Scientist: The target is a bacterial two-component response regulator, or possibly one domain of it. Where does our antibody Fv sit on it?

Target: MKILIVEDDISFATSMKKSIQTWGHKVEKSKTGKAALKKIQQEKFDLVLLDIYLPDYKGYELIPQFKAIWPDIGIVTMTHHNYKNLELRVRQQKILFYMIKPFKTEELKVLLDHISQKCF

Starting design: VH: QVQLQESGPGLVKPSETLSLTCTVSGGSVSFSIFYWGWIRQPPGKGLEWIGSILATGDTYYNPSLKSRVTISVDTSKNQFSLKMNSMTAADTAVYYCARGIALTFFGSGYIGGSPFEYWGQGTLVTVSS VL: QSALTQPPSVSGAPGQRVAISCTGSSANIGAGGEVHWYQQLPRTAPKLLIYGNSNRPSGVPDRFSGSQSGTSASLVITGLQPEDEADYFCQSYDDIQDYPVFGTGTKVTVL

Predicted starting complex, target first:
Amino acid sequence: MKILIVEDDISFATSMKKSIQTWGHKVEKSKTGKAALKKIQQEKFDLVLLDIYLPDYKGYELIPQFKAIWPDIGIVTMTHHNYKNLELRVRQQKILFYMIKPFKTEELKVLLDHISQKCF
Amino acid sequence: QVQLQESGPGLVKPSETLSLTCTVSGGSVSFSIFYWGWIRQPPGKGLEWIGSILATGDTYYNPSLKSRVTISVDTSKNQFSLKMNSMTAADTAVYYCARGIALTFFGSGYIGGSPFEYWGQGTLVTVSS
Amino acid sequence: QSALTQPPSVSGAPGQRVAISCTGSSANIGAGGEVHWYQQLPRTAPKLLIYGNSNRPSGVPDRFSGSQSGTSASLVITGLQPEDEADYFCQSYDDIQDYPVFGTGTKVTVL
């Protein structure tokens, strides 16, 4: 898959990119919502790993904009905050998964394997 | 390979509480991308979903059973469990535990639309005096 | 809640085609709920056979196929084999309450 990581934590984003590349995916990263929108306008991504809290956007404000450009784009949101009302609000935007940080590298691999193989 | 195994009593007296445990091997109950379900089948009849749980502790129950069902997860033992109160003869069934995927690309936008990809062998629970 | 309706039984000789219907409503299949199918061999647990209306998991023969139209779905078995004698259940979800619903089940008999 071609994957975009949208994450302002440089160390975490770099660690994820390295792991995902070793699993055989093409990976790019963006630190801001504006940078992510620019990349999505320029090329097709299969999946976005989207931090909910970015320096310039709430990540869930970007989901409708990404889907307006690529209707079939997959979205996995990431957050440190496990707030039920936030999760419900985000899930209404037809995301694939709402992921709570921190998560194990093994869990991310299993998630991406299922998404790329469509569960099986 | 992921394997699921039900354990618990095969006989329960009327009005008592059923307690079943599902032990998972070859996979982790702590991964939030999976949800863990209980499904039952009365002898010679169809499948009925009882409820499901995520590793986060979030639970989803069949509305017709919700008042007497509790599902829990124990990540330290890699297990999840079913308690069902006030058992009656109508609750006699084979009880299965199963793993589903908590992904929403099956057209629902919610996890309840996902398939159950792995099932336990099932355990018969008879409700009798 | 309402189960999805399936015929109680269908039968065919080896090599024949059989079809199993799964009838739902606007609250489940008609609301965009995708349909999954399970094969349950005698005295065994259900096994996922078809998911997302028409996709086969690895290891499921291509003689099994699924489709969906309107408020209904269909499982077709071509080239019927003796080992296909089993119970078959469909699954979708209730759009109002967001939980899985199963079909009533169909026994396939190989003559």

Colleague: Its heavy-chain loops cover a largely hydrophobic patch of helix and strand, edged with charges. All structures and binding effects here are computed, not measured. Numbering is sequential along each chain, and residues without a heavy or light label are the target's.

Scientist: Does heavy T104N sacrifice binding strength?

Colleague: No, predicted strength improves, and the swap is kept. In CDR-H3, asparagine retains threonine's hydrogen bonds to the I95 and L96 backbone and adds packing against L96, while heavy Y110 reaches R91. That closer fit may explain the gain.

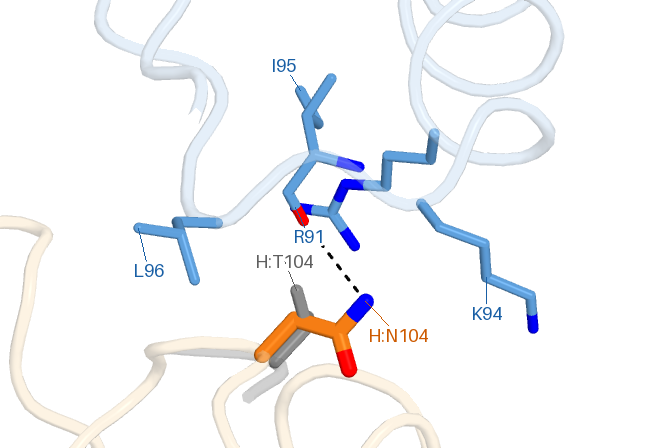
Heavy T104N, old side chain gray and new orange, with target R91, I95 and L96 in blue. In every panel, a dashed line is a polar contact in that particular model; the text counts only contacts that most of the models share.

Scientist: What does heavy I33F do to binding?

Colleague: Nothing, by prediction, so isoleucine stays. The CDR-H1 ring covers the same F97, V110 and L111, plus E107. Elsewhere, contacts with F120 appear, but heavy Y110 leaves R91.

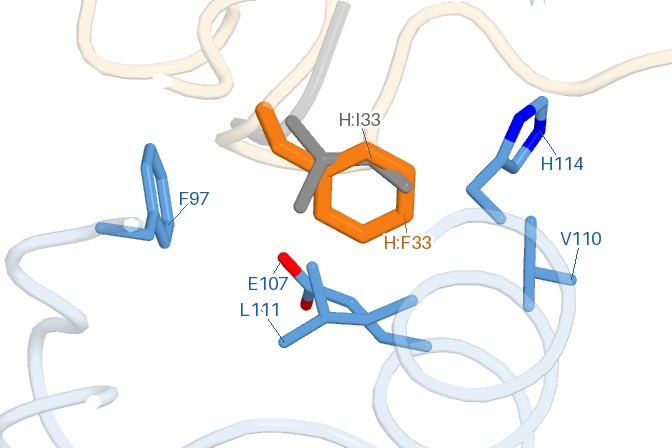
Heavy I33F with target F97, E107, V110 and L111.

Scientist: Would light Y51L strengthen the grip?

Colleague: No, modelled binding stays roughly level, and tyrosine remains. Leucine loses this framework residue's hydrogen bond to the K118 backbone and its packing against C119, suggesting those contribute little.

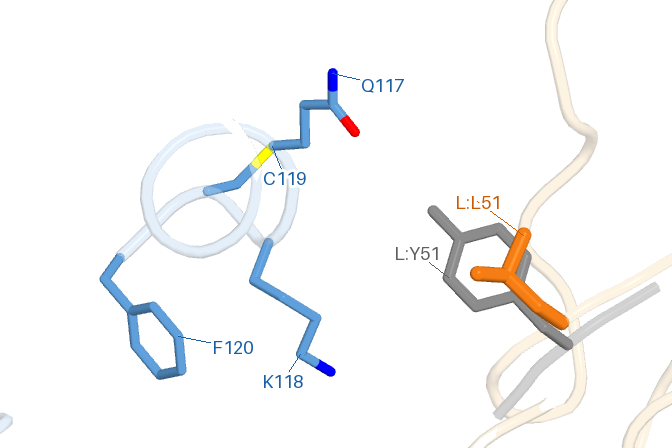
Light Y51L with target K118, C119 and F120.

Scientist: Is heavy R99E with heavy L103I an improvement on the best design so far?

Colleague: No, it is predicted to be on par, and neither CDR-H3 swap is kept. Glutamate gives up only a glancing contact with H114. Isoleucine trades F97 and H114 for L96, L111 and I115, staying on hydrophobic ground.

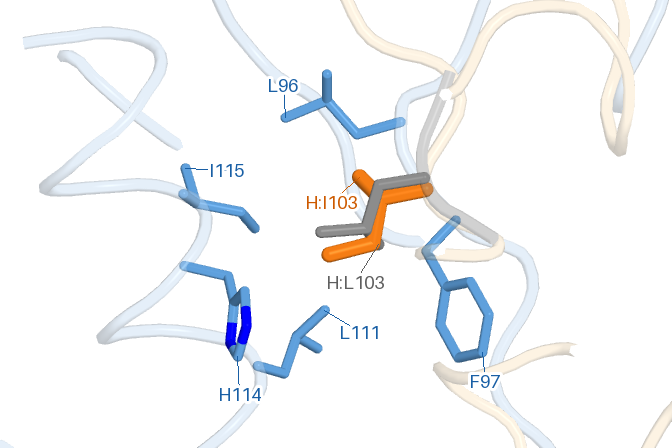
Heavy L103I with target L96, F97, L111 and I115.

Scientist: Is heavy S32Q likely to harm binding?

Colleague: No, a large benefit is predicted, and it carries forward. Serine in CDR-H1 hydrogen-bonds only to E107. Glutamine keeps the backbone bond there, packs against F97, I100 and E107, and hydrogen-bonds to the I100 backbone. Its length apparently brings an amide within reach of the strand.

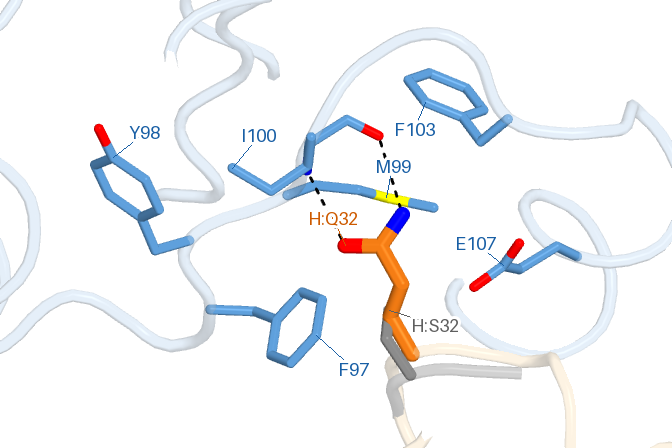
Heavy S32Q with target F97, I100 and E107.

Scientist: Should heavy P115D gain or lose affinity?

Colleague: It is expected to lose, so proline stays. This CDR-H3 position exchanges packing against F120 for a salt bridge with K118. An exposed charge pair may not repay the lost hydrophobic contact or proline's rigidity.

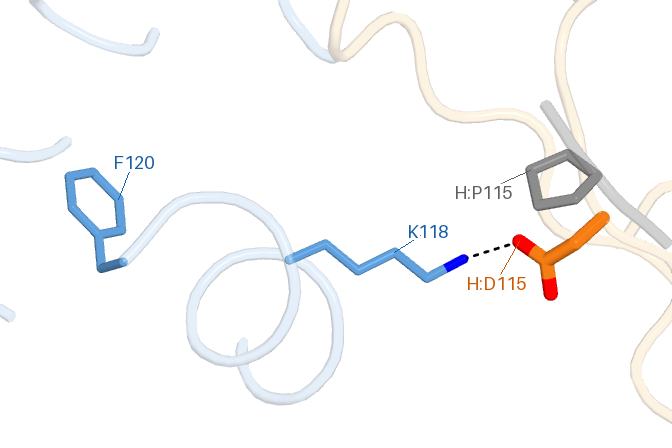
Heavy P115D with target K118 and F120.

Scientist: Do heavy I101F and heavy F105R together sacrifice strength?

Colleague: No, computed strength is preserved, though neither is adopted. In CDR-H3, the new phenylalanine keeps H114 and trades F120 for V110, while arginine abandons L96, H114, I115 and K118. Heavy Q32 and heavy I33 pick up M99, which might compensate.

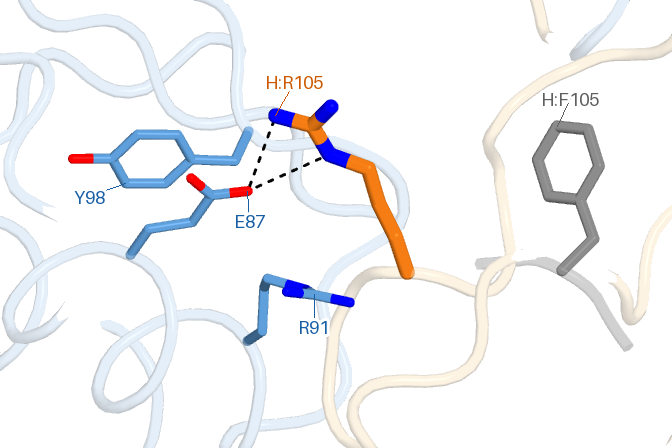
Heavy F105R, the old binder overlaid on the new pose, with target E87, R91 and Y98.

Scientist: A verdict on the effect of heavy F34V?

Colleague: Decline, in the prediction, so it is dropped. The CDR-H1 phenylalanine rests against V110 and H114, and valine seems too short to reach either.

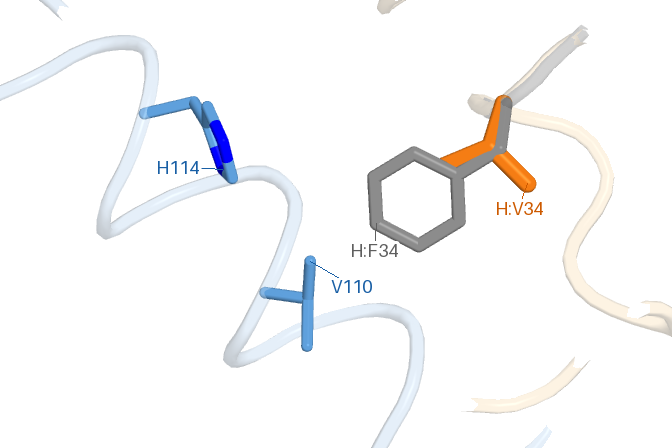
Heavy F34V with target V110 and H114.

Scientist: Would heavy L103V tighten the hold?

Colleague: No, predicted binding hardly moves, and leucine stays. Valine touches L96 instead of F97 and L111. As with isoleucine, another aliphatic side chain seems able to find alternative packing.

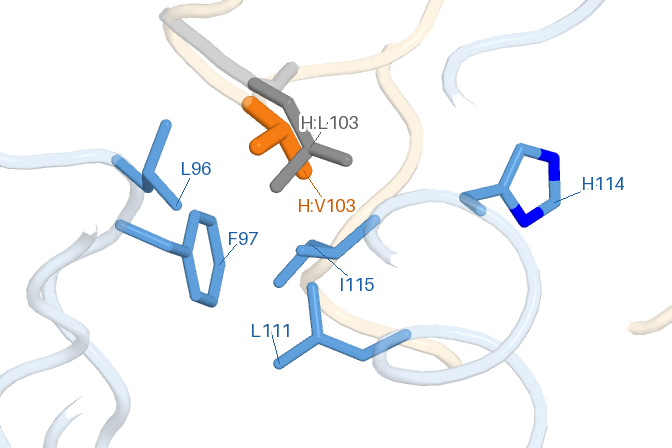
Heavy L103V with target L96, F97 and L111.

Scientist: Does heavy L103F with light Y51I beat the best design so far?

Colleague: No, it is a predicted step backward and is discarded. The ring adds H114 and I115 to leucine's contacts, but the light-chain isoleucine loses F120. Heavy N104 also loses its I95 bond and L96 packing. Either swap could be responsible.

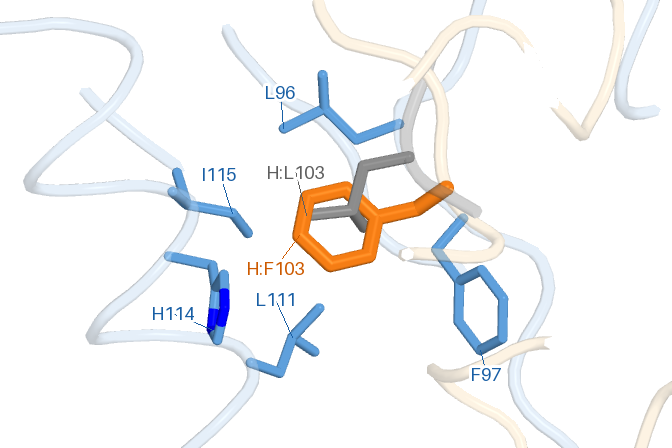
Heavy L103F with target F97, L111, H114 and I115.

Scientist: Is heavy Q32S with heavy F105Y likely to be harmful?

Colleague: Yes, the predicted harm is large, so neither stays. Serine surrenders F97 and I100, and the more polar tyrosine retains only K118, losing L96, H114 and I115. Undoing the glutamine gain probably costs a lot, while tyrosine's share is unclear.

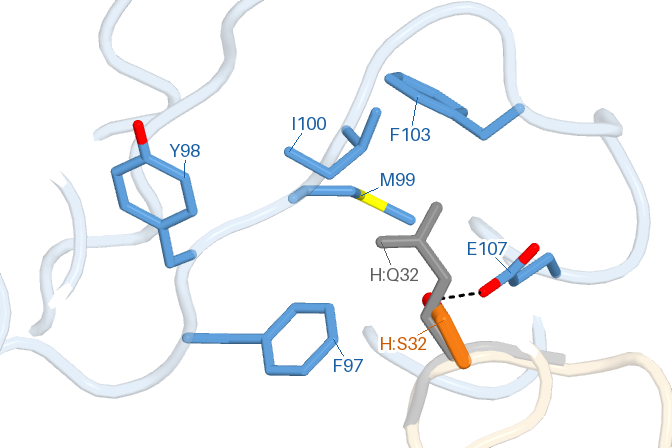
Heavy Q32S with target F97, I100 and E107.

Scientist: Would you expect heavy N104I to gain or lose affinity?

Colleague: A loss is expected, and asparagine remains. Isoleucine holds neither I95 nor L96. Its branched, nonpolar side chain cannot hydrogen-bond and may also disturb the backbone pairing.

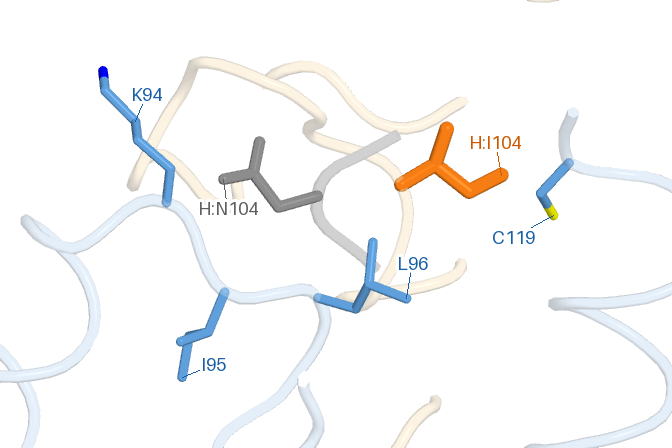
Heavy N104I with target K94, I95 and L96.

Scientist: Does heavy Q32S with heavy N104E give up strength?

Colleague: Yes, a great deal in the model, and the variant is set aside. Serine again loses the strand. Glutamate keeps the backbone pairing with L96 but loses the packing there and the I95 bond, plausibly because its side chain has no hydrogen to donate. Its own cost is not isolated.

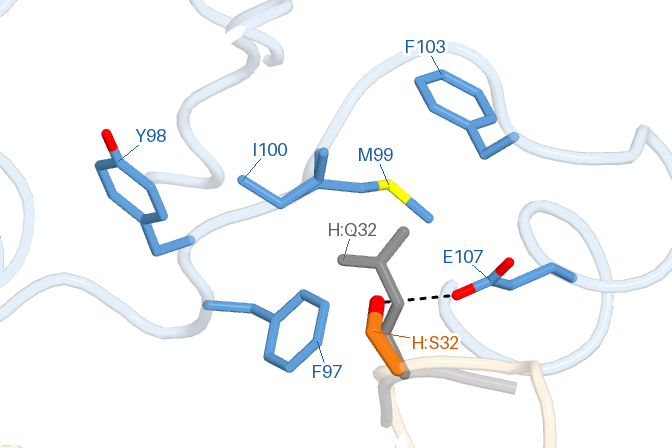
Heavy Q32S with target F97, M99, I100 and E107.

Scientist: Would heavy Q32L strengthen the grip?

Colleague: No, the predicted grip is far weaker, so glutamine stays. Leucine is similar in size but lacks the amide that bonds to I100. That is a tentative explanation, since this variant cannot be placed reliably on the target.

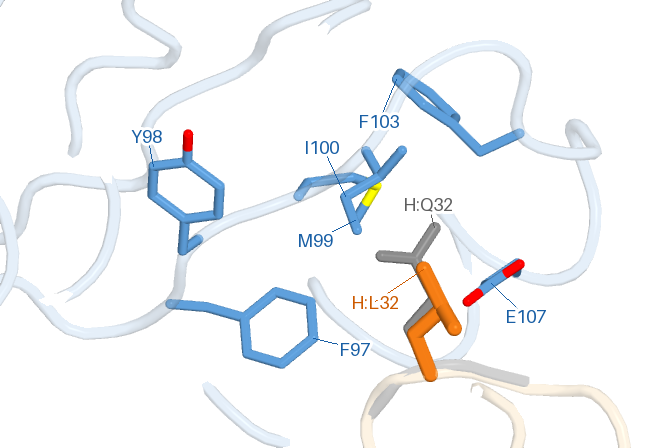
Heavy Q32L with target F97, I100 and E107.

Scientist: Is heavy I33F with light G33N an improvement?

Colleague: Yes, a predicted improvement, and both carry forward. The ring again adds E107, while the CDR-L1 position makes no lasting contact before or after. Heavy R99 gains a hydrogen bond to the F120 backbone, heavy F105 reaches F120, and heavy I111 meets R91. Heavy I33F alone is neutral in an earlier background, so neither swap can take sole credit.

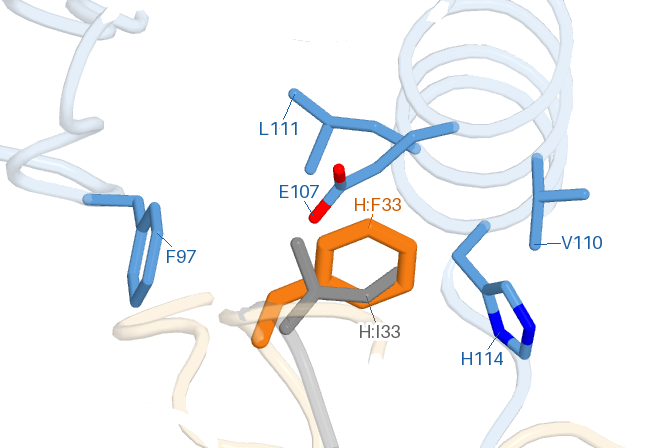
Heavy I33F with target F97, E107, V110 and L111.

Scientist: Is light Y51D likely to hurt?

Colleague: Yes, weaker binding is predicted, so tyrosine stays. Aspartate forms a salt bridge with K118 but leaves F120, as do heavy R99, heavy I101 and heavy F105. Since leucine is tolerated here earlier, that wider loss may matter more than the missing ring.

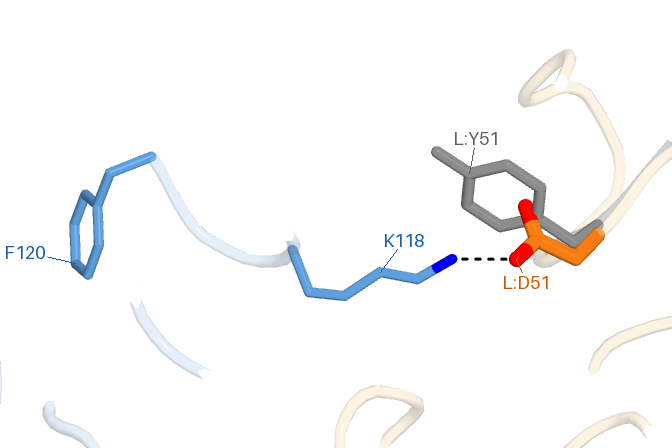
Light Y51D with target K118 and F120.

Scientist: Is heavy I101F alone likely to gain or lose affinity?

Colleague: It is predicted to lose heavily and is not kept. The ring holds H114 but loses F120, as do heavy R99, heavy F105 and heavy F106. Its bulk may disrupt that cluster. The earlier neutral pairing with heavy F105R suggests the cost depends on its neighbours.

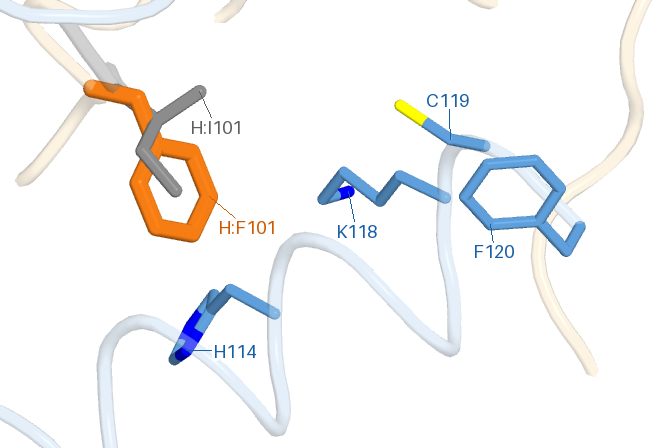
Heavy I101F with target H114, K118 and F120.

Scientist: Which design is best overall?

Colleague: The one combining heavy S32Q, heavy I33F, heavy T104N and light G33N, predicted to bind far better than the start.

Final design: VH: QVQLQESGPGLVKPSETLSLTCTVSGGSVSFQFFYWGWIRQPPGKGLEWIGSILATGDTYYNPSLKSRVTISVDTSKNQFSLKMNSMTAADTAVYYCARGIALNFFGSGYIGGSPFEYWGQGTLVTVSS VL: QSALTQPPSVSGAPGQRVAISCTGSSANIGAGNEVHWYQQLPRTAPKLLIYGNSNRPSGVPDRFSGSQSGTSASLVITGLQPEDEADYFCQSYDDIQDYPVFGTGTKVTVL

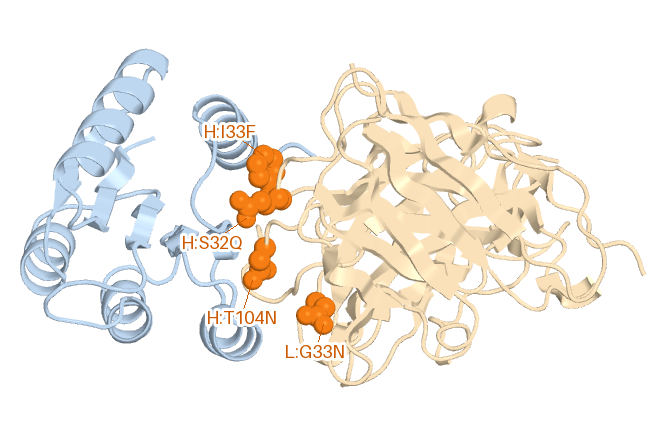
The final complex, target pale blue and binder pale orange, with side chains that differ from the start as orange spheres.

Scientist: What does this target want from a binder?

Colleague: The predictions favor amides that hydrogen-bond to its backbone: heavy Q32 at I100 above all, and heavy N104 at I95 and L96. They also favor hydrophobic cover over F97, V110, L111 and H114, with isoleucine or phenylalanine at heavy 33, phenylalanine at heavy 34 and an aliphatic residue at heavy 103. Around F120, they favor preserving the cluster that includes heavy I101 and heavy P115. They argue against replacing either amide with a nonpolar group, shrinking heavy F34, crowding that cluster, or trading F120 packing for a salt bridge to K118.